The target is the type IV secretion system putative lipoprotein VirB7 from Aliivibrio: MKKLILTALSVLILSGCASNEQQQEIEMLADYRASILASSLPLEMGPLTLIQVKEKQGVVEMIFLDSGNGEISTNQIIEQSITTYCGSKEIRPVLKKGVAYRYLIRNARGQKQNDIFVNEQSCLDRKPTEEE

The starting binder is an antibody Fv, with heavy and light variable domains: VH: EVQLVQSGAEVKKPGESLKISCKGSGYDFSKASVGWVRQMPGKGLEWMGIINLLLFMIRYSPSFQGQVTISADKSITTAYLQWSSLKASDTAMYYCARAGTGTSGGLQYWGQGTLVTVSS VL: DIVMTQTPLSSPVTLGQPASISCRSSQSLLHSGGTNYLSWLQQRPGQPPRLLIYKASNRFSGVPDRFSGSGAGTDFTLKISRVEAEDVGVYYCMQMLQDPYTFGGGTKVEIK

Backbone model:
Amino acid sequence: MKKLILTALSVLILSGCASNEQQQEIEMLADYRASILASSLPLEMGPLTLIQVKEKQGVVEMIFLDSGNGEISTNQIIEQSITTYCGSKEIRPVLKKGVAYRYLIRNARGQKQNDIFVNEQSCLDRKPTEEE
Amino acid sequence: EVQLVQSGAEVKKPGESLKISCKGSGYDFSKASVGWVRQMPGKGLEWMGIINLLLFMIRYSPSFQGQVTISADKSITTAYLQWSSLKASDTAMYYCARAGTGTSGGLQYWGQGTLVTVSS
Amino acid sequence: DIVMTQTPLSSPVTLGQPASISCRSSQSLLHSGGTNYLSWLQQRPGQPPRLLIYKASNRFSGVPDRFSGSGAGTDFTLKISRVEAEDVGVYYCMQMLQDPYTFGGGTKVEIK
């Protein structure tokens, strides 16, 4: 019976299978976030255009095209965005649950230019101890 | 109707901190971009930076990078501009302006401005 | 940085006559999608700026049809077909193609 299997799975989660249920929750949260972003595509943001967003194994994967016209480094833009994510009342709780964001930047020829991964550890690594 | 309402005028001393606000209404704040523009007395317009609220993506003009902090709180539909230590040269009018989700449509709606006066 | 140069600095005009404002950019403002990322703003005395034109030639909602924008690449023009008293103010061009976004120095339109 499918109900009995689910009950047994719940007991196993408490005794050692908790990571499987946690991973499913992470994937559902990431998929929800991806769908919100995807509903607004394409997004033109100065030199960057967000063209695709999807969930992959608990990661919100964002694909950008870089026009290549700007004087400001794409890395600088992404670093500022990560700082904002880490301080966001909307995003930081989701990172704490295990969702991650991935910034994939491609140049005008479609080649990978940057590939930047953001999770809760990224926020912990960036926070100066003297500010707490 | 789309409105951006900024916090009131400020008179400050050098070295003081300040956080001014820009509250938006009449549109989906969570999908818009909010820019900040400085106008020094008797001068033209200067772009300070912009935040995209869908992605929380912030971009600064190099002239203002490290001088100010741009932030927002979606729950109260408010964007912020913040100084940790004001200088007399920060005396100016500060405008917030809303772009759409993208920026190709320009800075479409403007706040009334916040006059900041920094003097001893 | 893309430098935006406006001429004239001051444009005194007679009521009902046309006005023409030029904006030149140091680099092409043509986006790969085929449009120019150039806006025109109006700032009346004591008021915030107001968007008039975006993408070089599109009038923003609520802007009277006496305002028109034209140009491409590095050379752009704002025209007011018949200047009215309410058109007094400073006009700015602005590029939003690349960071930092930059403004022209402004053109003051005033009544003779």
């Amino acid at each position: 019976m499918k109900k009995l299997i689910l009950t047994a799975l719940s007991v196993l989660i408490l005794s050692g299978c908790a990571s499987n249920e946690q991973q499913q929750e992470i994937e559902m949260l990431a998929d929800y976030r991806a769908s919100i972003l995807a509903s607004s595509l394409p997004l033109e943001m100065g030199p960057l255009t967000l063209i695709q967003v999807k969930e992959k194994q608990g990661v919100v994967e964002m694909i950008f095209l870089d026009s290549g016209n700007g004087e400001i480094s794409t890395n600088q833009i992404i670093e500022q965005s990560i700082t904002t994510y880490c301080g966001s009342k909307e995003i930081r709780p989701v990172l704490k649950k295990g969702v991650a964001y991935r910034y994939l930047i491609r140049n005008a020829r479609g080649q990978k230019q940057n590939d930047i991964f953001v999770n809760e550890q990224s926020c912990l690594d960036r926070k100066p101890t003297e500010e707490e | 109707e789309v409105q951006l309402v900024q916090s009131g005028a400020e008179v400050k001393k050098p070295g003081e901190s300040l956080k001014i606000s820009c509250k938006g209404s009449g549109y989906d704040f969570s999908k818009a971009s909010v820019g900040w523009v400085r106008q020094m007395p008797g001068k033209g317009l200067e772009w300070m930076g912009i935040i995209n609220l869908l992605l929380f993506m912030i971009r600064y003009s190099p002239s203002f990078q490290g001088q100010v902090t741009i932030s927002a709180d979606k729950s109260i539909t408010t964007a912020y501009l913040q100084w940790s230590s004001l200088k007399a040269s920060d005396t100016a009018m500060y405008y917030c302006a809303r772009a759409g989700t993208g920026t190709s449509g320009g800075l479409q709606y403007w706040g009334q401005g916040t006059l900041v006066t920094v003097s001893s | 940085d893309i430098v935006m140069t406006q001429t004239p600095l001051s444009s005194p005009v007679t009521l009902g006559q046309p006005a023409s404002i030029s904006c030149r950019s140091s680099q092409s403002l043509l986006h790969s999608g085929g449009t120019n990322y150039l806006s025109w703003l109006q700032q009346r005395p004591g008021q915030p700026p107001r968007l008039l034109i975006y993408k070089a030639s599109n009038r923003f909602s609520g802007v009277p049809d006496r305002f028109s924008g034209s140009g491409a690449g590095t050379d752009f023009t704002l025209k007011i077909s018949r200047v009215e008293a309410e058109d007094v103010g400073v006009y700015y061009c602005m590029q939003m193609l690349q960071d930092p976004y930059t403004f022209g120095g402004g053109t003051k339109v005033e009544i003779k």

Binder residues carry the prefix H: or L: for the heavy or light chain, and target residues have no prefix. Numbering runs sequentially along each chain and follows no antibody scheme. All structures and binding effects here are model predictions, so experiments could tell a different story.

The site centers on a hydrophobic patch, where the target's strand residues L43, M45, L50 and F64 meet helix residues L37, I77 and Y85. Two acidic side chains, E44 and E90, lie nearby. In the starting model, CDR-H2 covers the patch with H:L55, H:F56 and H:M57. CDR-H3 and L:Y37 hydrogen bond to E44, CDR-L3 rests on the loop from N69 to I72, and framework residue H:K74 pairs with E90.

Each design adds mutations to the best sequence so far, called the parent, and is compared with it.

## Design 1: H:M57Y/H:R59L

The H:M57Y/H:R59L variant is one to drop, predicted to bind the target far worse. Both positions are in CDR-H2. In the parent, H:M57 lies among M45, F64, I77 and S81, while H:R59 leans on I77.

The variant cannot be placed on the target with confidence, so there are no new contacts to inspect. A rigid tyrosine ring may not fit where flexible methionine does, but the loss of arginine could also be responsible.

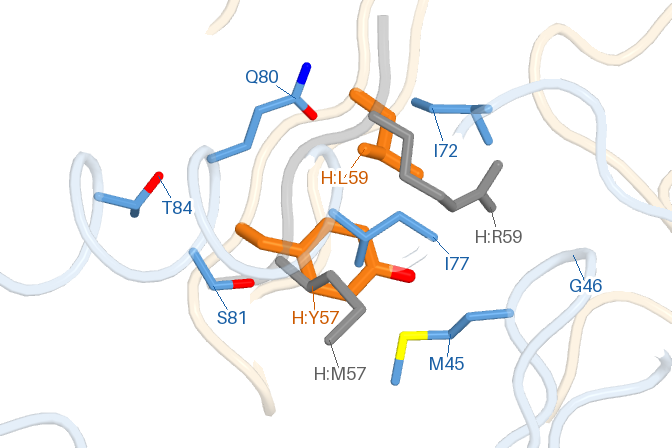
H:M57Y/H:R59L near M45, I77 and S81, with old side chains in gray, new ones in orange and target residues in blue. Dashes in these pictures mark polar contacts in a single prediction; the description keeps to bonds found in a majority of the models.

## Design 2: H:T103K/L:Y101E

Under H:T103K/L:Y101E, predicted binding to the target is severely impaired, and the parent stays. H:T103 in CDR-H3 hydrogen bonds to the backbones of E44 and G46, and L:Y101 in CDR-L3 just grazes G46.

No reliable pose emerges for the variant. Both mutations put a charge near the same stretch of target backbone, where shedding water may cost more than any new interaction repays. Their separate effects are unknown.

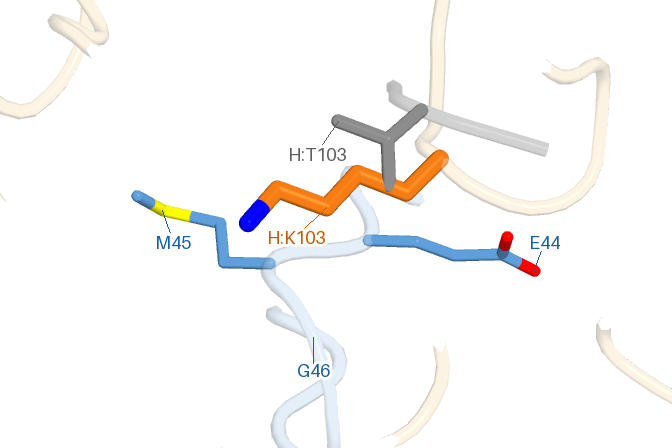
H:T103K beside target residues E44, M45 and G46.

## Design 3: H:T103R

Variant H:T103R, modelled against the target, shows essentially no change in affinity and is not carried forward. Arginine keeps the hydrogen bond to the G46 backbone and trades threonine's backbone pairing with E44 for a salt bridge.

Meanwhile, H:S104 and L:Y37 lose their hydrogen bonds to E44, and H:T101 leaves L43. New contacts join H:M57 to L48, H:R59 to G46 and H:Q65 to Q80. The gains and losses seem to cancel, a reminder that a new salt bridge can displace interactions that were already there.

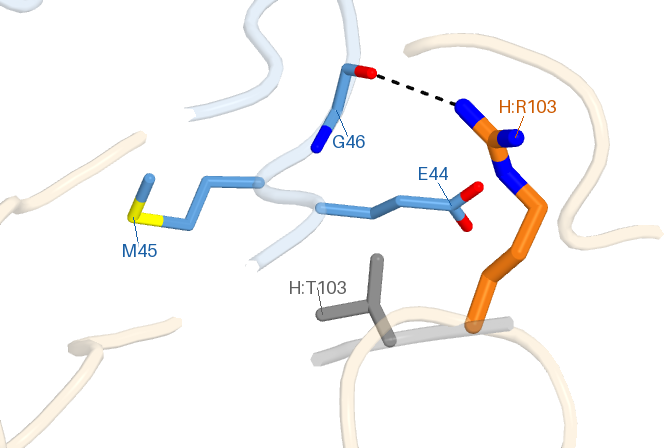
H:T103R with target residues E44, M45 and G46.

## Design 4: H:L55H/H:F56V

Here H:L55H/H:F56V sharply lowers predicted binding, so both mutations are discarded. In the parent, H:L55 reaches into the middle of the hydrophobic patch, touching L37, L43, M45, L50 and F64, while its backbone hydrogen bonds to Y85. H:F56 lies against T84, Y85, S88, E90 and I91.

The variant has no dependable binding geometry. Polar histidine is plausibly a poor match for such oily surroundings, and short, branched valine may cover too little of the neighboring helix.

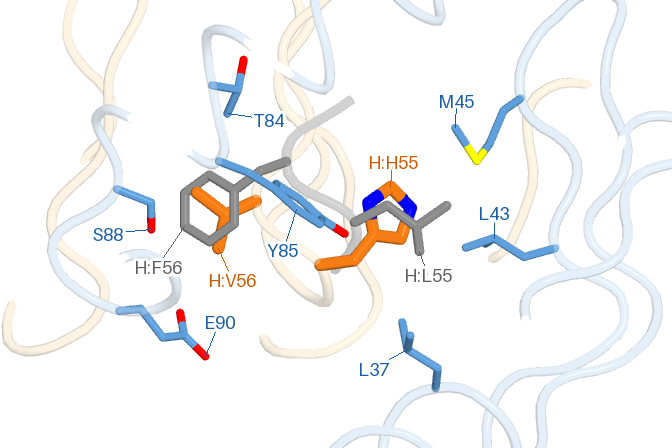
H:L55H/H:F56V among target residues L37, L43, M45, T84 and Y85.

## Design 5: H:L55E/H:G102E

For H:L55E/H:G102E, the prediction is a large impairment, and the parent stands. One glutamate replaces the leucine in the hydrophobic patch. The other replaces a CDR-H3 glycine that only brushes E44.

The modelled complex is too uncertain to read, but chemistry makes both mutations suspect. H:E55 would bury a charge among nonpolar side chains, and H:E102 would bring one acid close to another.

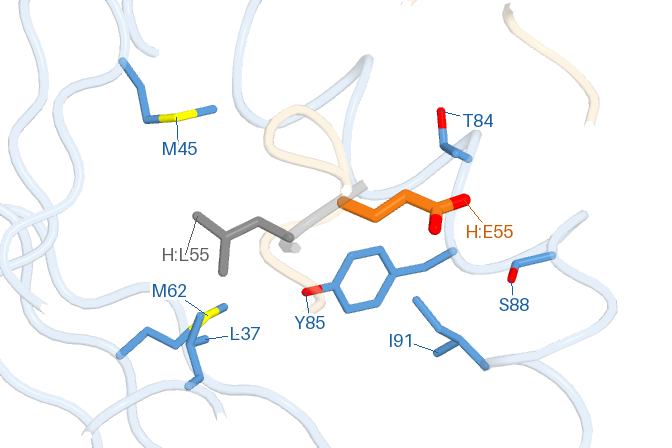
H:L55E with target residues L37, M45, M62 and Y85.

## Design 6: H:R59Y/H:G102Y

Once H:R59Y/H:G102Y is in the sequence, affinity is expected to be far lower, and the pair is left behind. The parent's H:R59 rests on I77, and H:G102 sits at the edge of contact with E44.

Without a trustworthy pose, the cause is a guess. Either ring could crowd the interface, and replacing glycine also restricts the shapes that CDR-H3 can take.

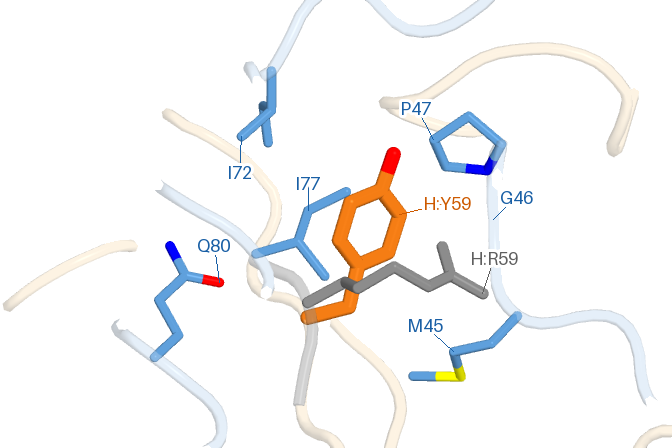
H:R59Y near target residues M45, I72, I77 and Q80.

## Design 7: H:L55I/H:F56L

The H:L55I/H:F56L variant is a keeper, predicted to bind the target better, and becomes the parent. H:I55 retains L37, M45, L50, F64 and the backbone hydrogen bond to Y85, while exchanging L43 for M62. H:L56 touches only Y85, a much smaller footprint than phenylalanine had.

Elsewhere, L:Y37 settles against E44, H:T101 leaves L43, and H:T103 loses its bond to G46. The amount of contact does not explain the gain. The new side chains may simply fit the patch better while keeping it hydrophobic, though neither can be credited alone.

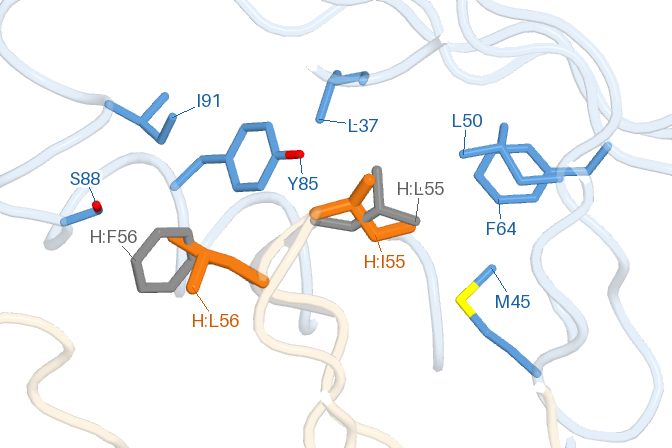
H:L55I/H:F56L among target residues L37, M45, L50, F64 and Y85.

## Design 8: H:K31L/H:N52Q

Binding under H:K31L/H:N52Q is predicted to be impaired, so the parent is unchanged. Position H:31 in CDR-H1 hardly reaches S40 with either side chain. In CDR-H2, the longer H:Q52 keeps asparagine's contact with M45 and adds L43, while L:Y37 stops packing against E44.

These small shifts do not clearly account for the loss, and either mutation could be the cause.

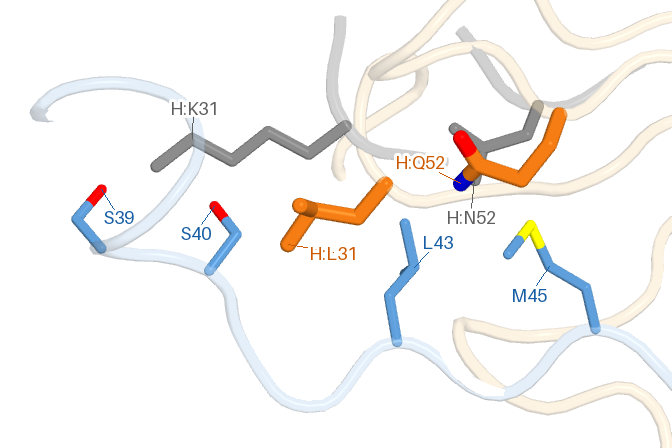
H:K31L/H:N52Q with target residues S39, S40, L43 and M45.

## Design 9: H:N52H

Variant H:N52H shows a gain in computed affinity and is the new parent. Histidine sits against M45, as asparagine did. Nearby, H:L54 picks up S40, while L:D99 loses contact with P47.

This time the gain belongs to a single mutation, although the contacts say little about why. A flat imidazole ring may offer methionine a better packing surface than a small amide does.

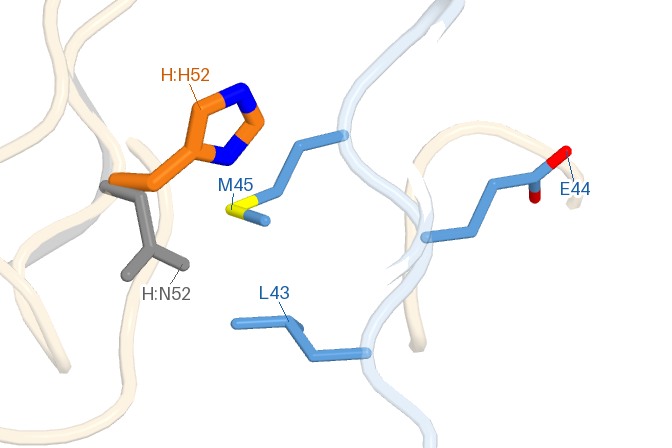
H:N52H beside target residues L43, E44 and M45.

## Design 10: H:S104R/L:Y101F

Here H:S104R/L:Y101F keeps predicted binding steady and is not adopted. In CDR-H3, a backbone hydrogen bond from H:S104 to E44 gives way to an arginine salt bridge. L:F101 rests against G46, which tyrosine only skimmed.

H:I55 exchanges M62 for L43, H:T101 regains L43, and H:T103 bonds to the E44 backbone. As in design 3, pairing a positive charge with E44 brings no net benefit, perhaps because that glutamate already has polar partners.

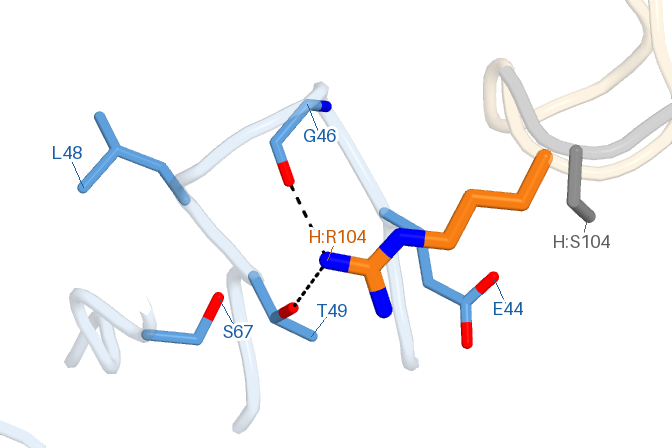
H:S104R near target residues E44, G46 and L48.

## Design 11: H:L56P/H:G102N

On this target, H:L56P/H:G102N is a probable wash by prediction, so the parent remains. Where leucine touched only Y85, H:P56 also meets T84 and I91, and its backbone hydrogen bonds to Y103. H:N102 turns glycine's glancing contact with E44 into packing and a hydrogen bond to that residue's backbone.

The rest of CDR-H2 shifts too. H:I58 gains backbone hydrogen bonds to Q80 and S81, and H:I55 trades L37 for L43, but H:M57 loses F64 and H:L54 loses S40. A flat result could mean two neutral mutations or two that offset each other.

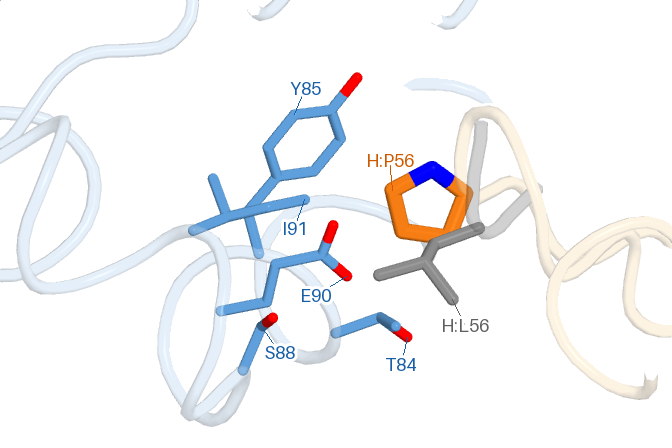
H:L56P with target residues T84, Y85 and I91.

## Design 12: H:G102N/H:T103E

With H:G102N/H:T103E in the sequence, affinity is expected to be higher, and this design becomes the parent. Before the change, both CDR-H3 residues make only marginal contact. Now H:N102 lies against E44 and hydrogen bonds to its backbone, while H:E103 pairs backbone to backbone with E44 and packs against M45.

H:H52 also gains L43, while H:L54 loses S40 and H:I55 loses M45. A glutamate next to E44 might look unpromising, but its hydrogen bond uses the main chain, and its charged tip may be free to point away. The likely benefit is a closer grip on the target strand.

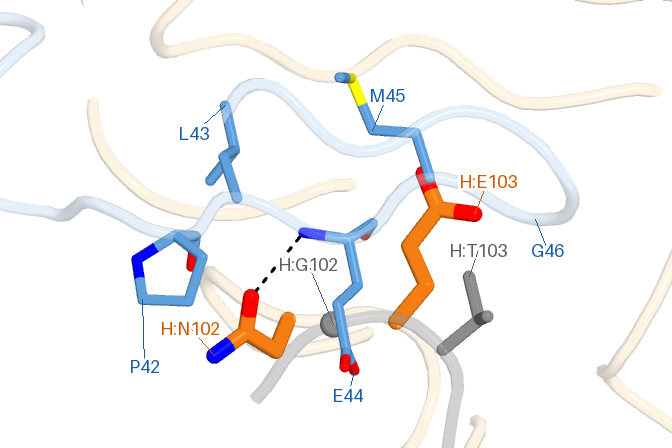
H:G102N/H:T103E along target residues P42 to G46.

## Design 13: H:S104H/L:Y37R

The H:S104H/L:Y37R variant brings no predicted gain and no loss, and is set aside. In the parent, H:S104 and the CDR-L1 residue L:Y37 both hydrogen bond to E44, and the tyrosine packs against it as well. Afterward, H:H104 supplies the packing and L:R37 forms a salt bridge.

Even when it comes from the light chain, a charged partner for E44 seems worth about as much as the neutral arrangement it replaces.

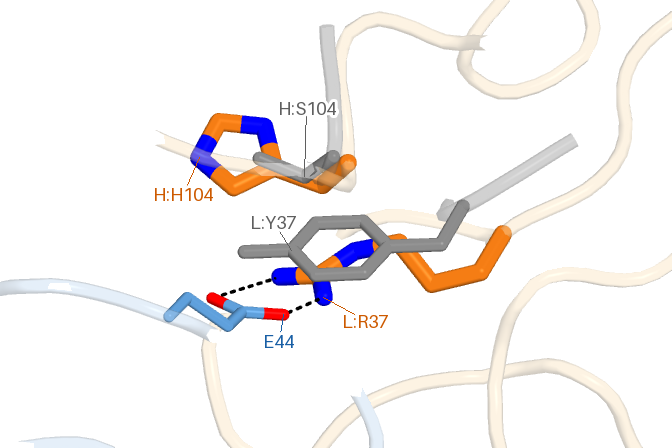
H:S104H/L:Y37R around target residue E44.

## Design 14: H:N102G

Under H:N102G, modelled binding is impaired, so asparagine stays. Returning to glycine removes the packing against E44 and the hydrogen bond to its backbone. H:L54 also loses L43.

This reversion isolates one half of design 12 and shows that H:N102 contributes in this parent, without settling how much H:E103 adds. It also hints that proline offset a useful asparagine in design 11, although the asparagine might instead need H:E103 beside it.

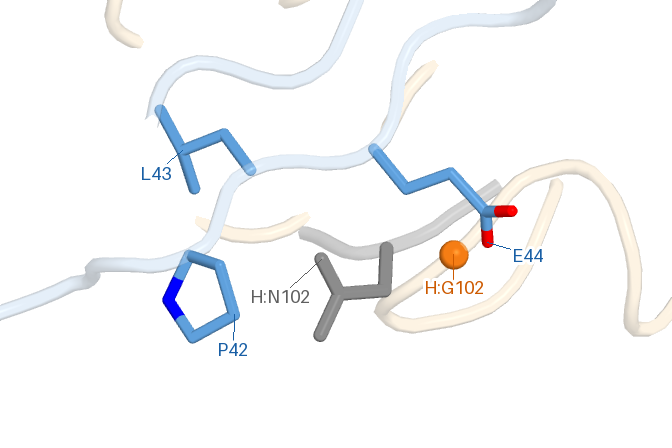
H:N102G beside target residues P42, L43 and E44.

## Design 15: H:H52V

Variant H:H52V shows no real change in predicted affinity, and the parent keeps histidine. Valine touches the same residues, L43 and M45. Around it, H:L54 gains S40, and H:I55 picks up M45 as H:M57 lets go of it.

An aromatic ring is therefore not essential at H:52, and a compact nonpolar side chain appears to serve as well. Merely reaching L43 and M45 is no guarantee, since glutamine does so in design 8, albeit alongside another mutation.

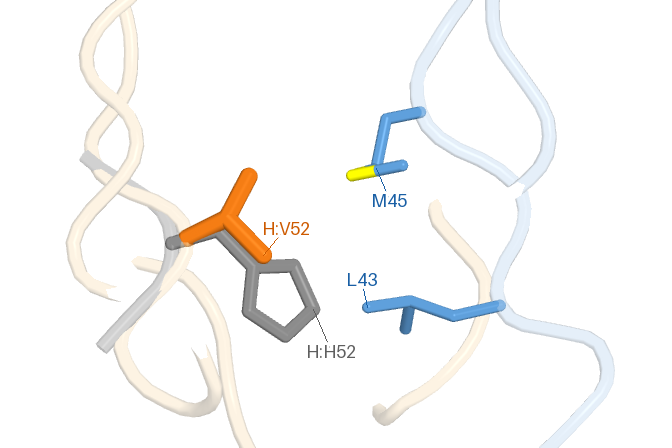
H:H52V with target residues L43 and M45.

## What the target wants

The best design overall is design 12, which carries H:N52H/H:L55I/H:F56L/H:G102N/H:T103E. It is predicted to bind far better than the starting Fv, and its interface is modelled with confidence.

Its sequence is: VH: EVQLVQSGAEVKKPGESLKISCKGSGYDFSKASVGWVRQMPGKGLEWMGIIHLLILMIRYSPSFQGQVTISADKSITTAYLQWSSLKASDTAMYYCARAGTNESGGLQYWGQGTLVTVSS VL: DIVMTQTPLSSPVTLGQPASISCRSSQSLLHSGGTNYLSWLQQRPGQPPRLLIYKASNRFSGVPDRFSGSGAGTDFTLKISRVEAEDVGVYYCMQMLQDPYTFGGGTKVEIK

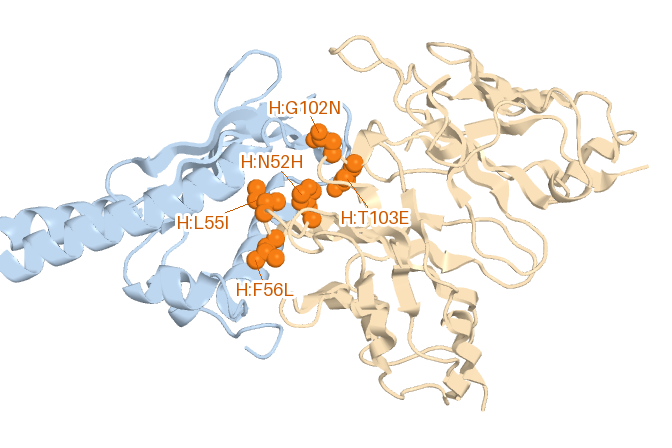
The whole final complex, with the target in pale blue, the binder in pale orange and side chains that differ from the start as orange spheres.

The predictions favor a hydrophobic CDR-H2 over the patch formed by L37, L43, M45, M62, F64 and Y85. Isoleucine at H:55 with leucine at H:56 is the best pairing tried, and histidine or valine suits H:52. H:M57 and H:R59, which cover M45 and I77, are worth keeping. Designs that replace them fare far worse, though neither is ever changed alone.

The predictions also favor a CDR-H3 that hydrogen bonds to the backbone of E44, with asparagine at H:102 and glutamate alongside it at H:103. Neutral donors at H:S104 and L:Y37 appear sufficient for the E44 side chain, since designs that add an arginine salt bridge there only break even. At the rim, CDR-L3 contacts G46, P47 and the loop from N69 to I72, and H:K74 keeps its salt bridge with E90.

The changes to avoid all come from paired mutations, so individual blame is uncertain. The predictions disfavor designs with polar or charged residues at H:55, tyrosine at H:57 or H:59, and glutamate or tyrosine at H:102, as well as the pairs H:T103K/L:Y101E and H:K31L/H:N52Q. Overall, they reward well-fitted nonpolar side chains on the patch and hydrogen bonds to the backbone of the adjoining strand.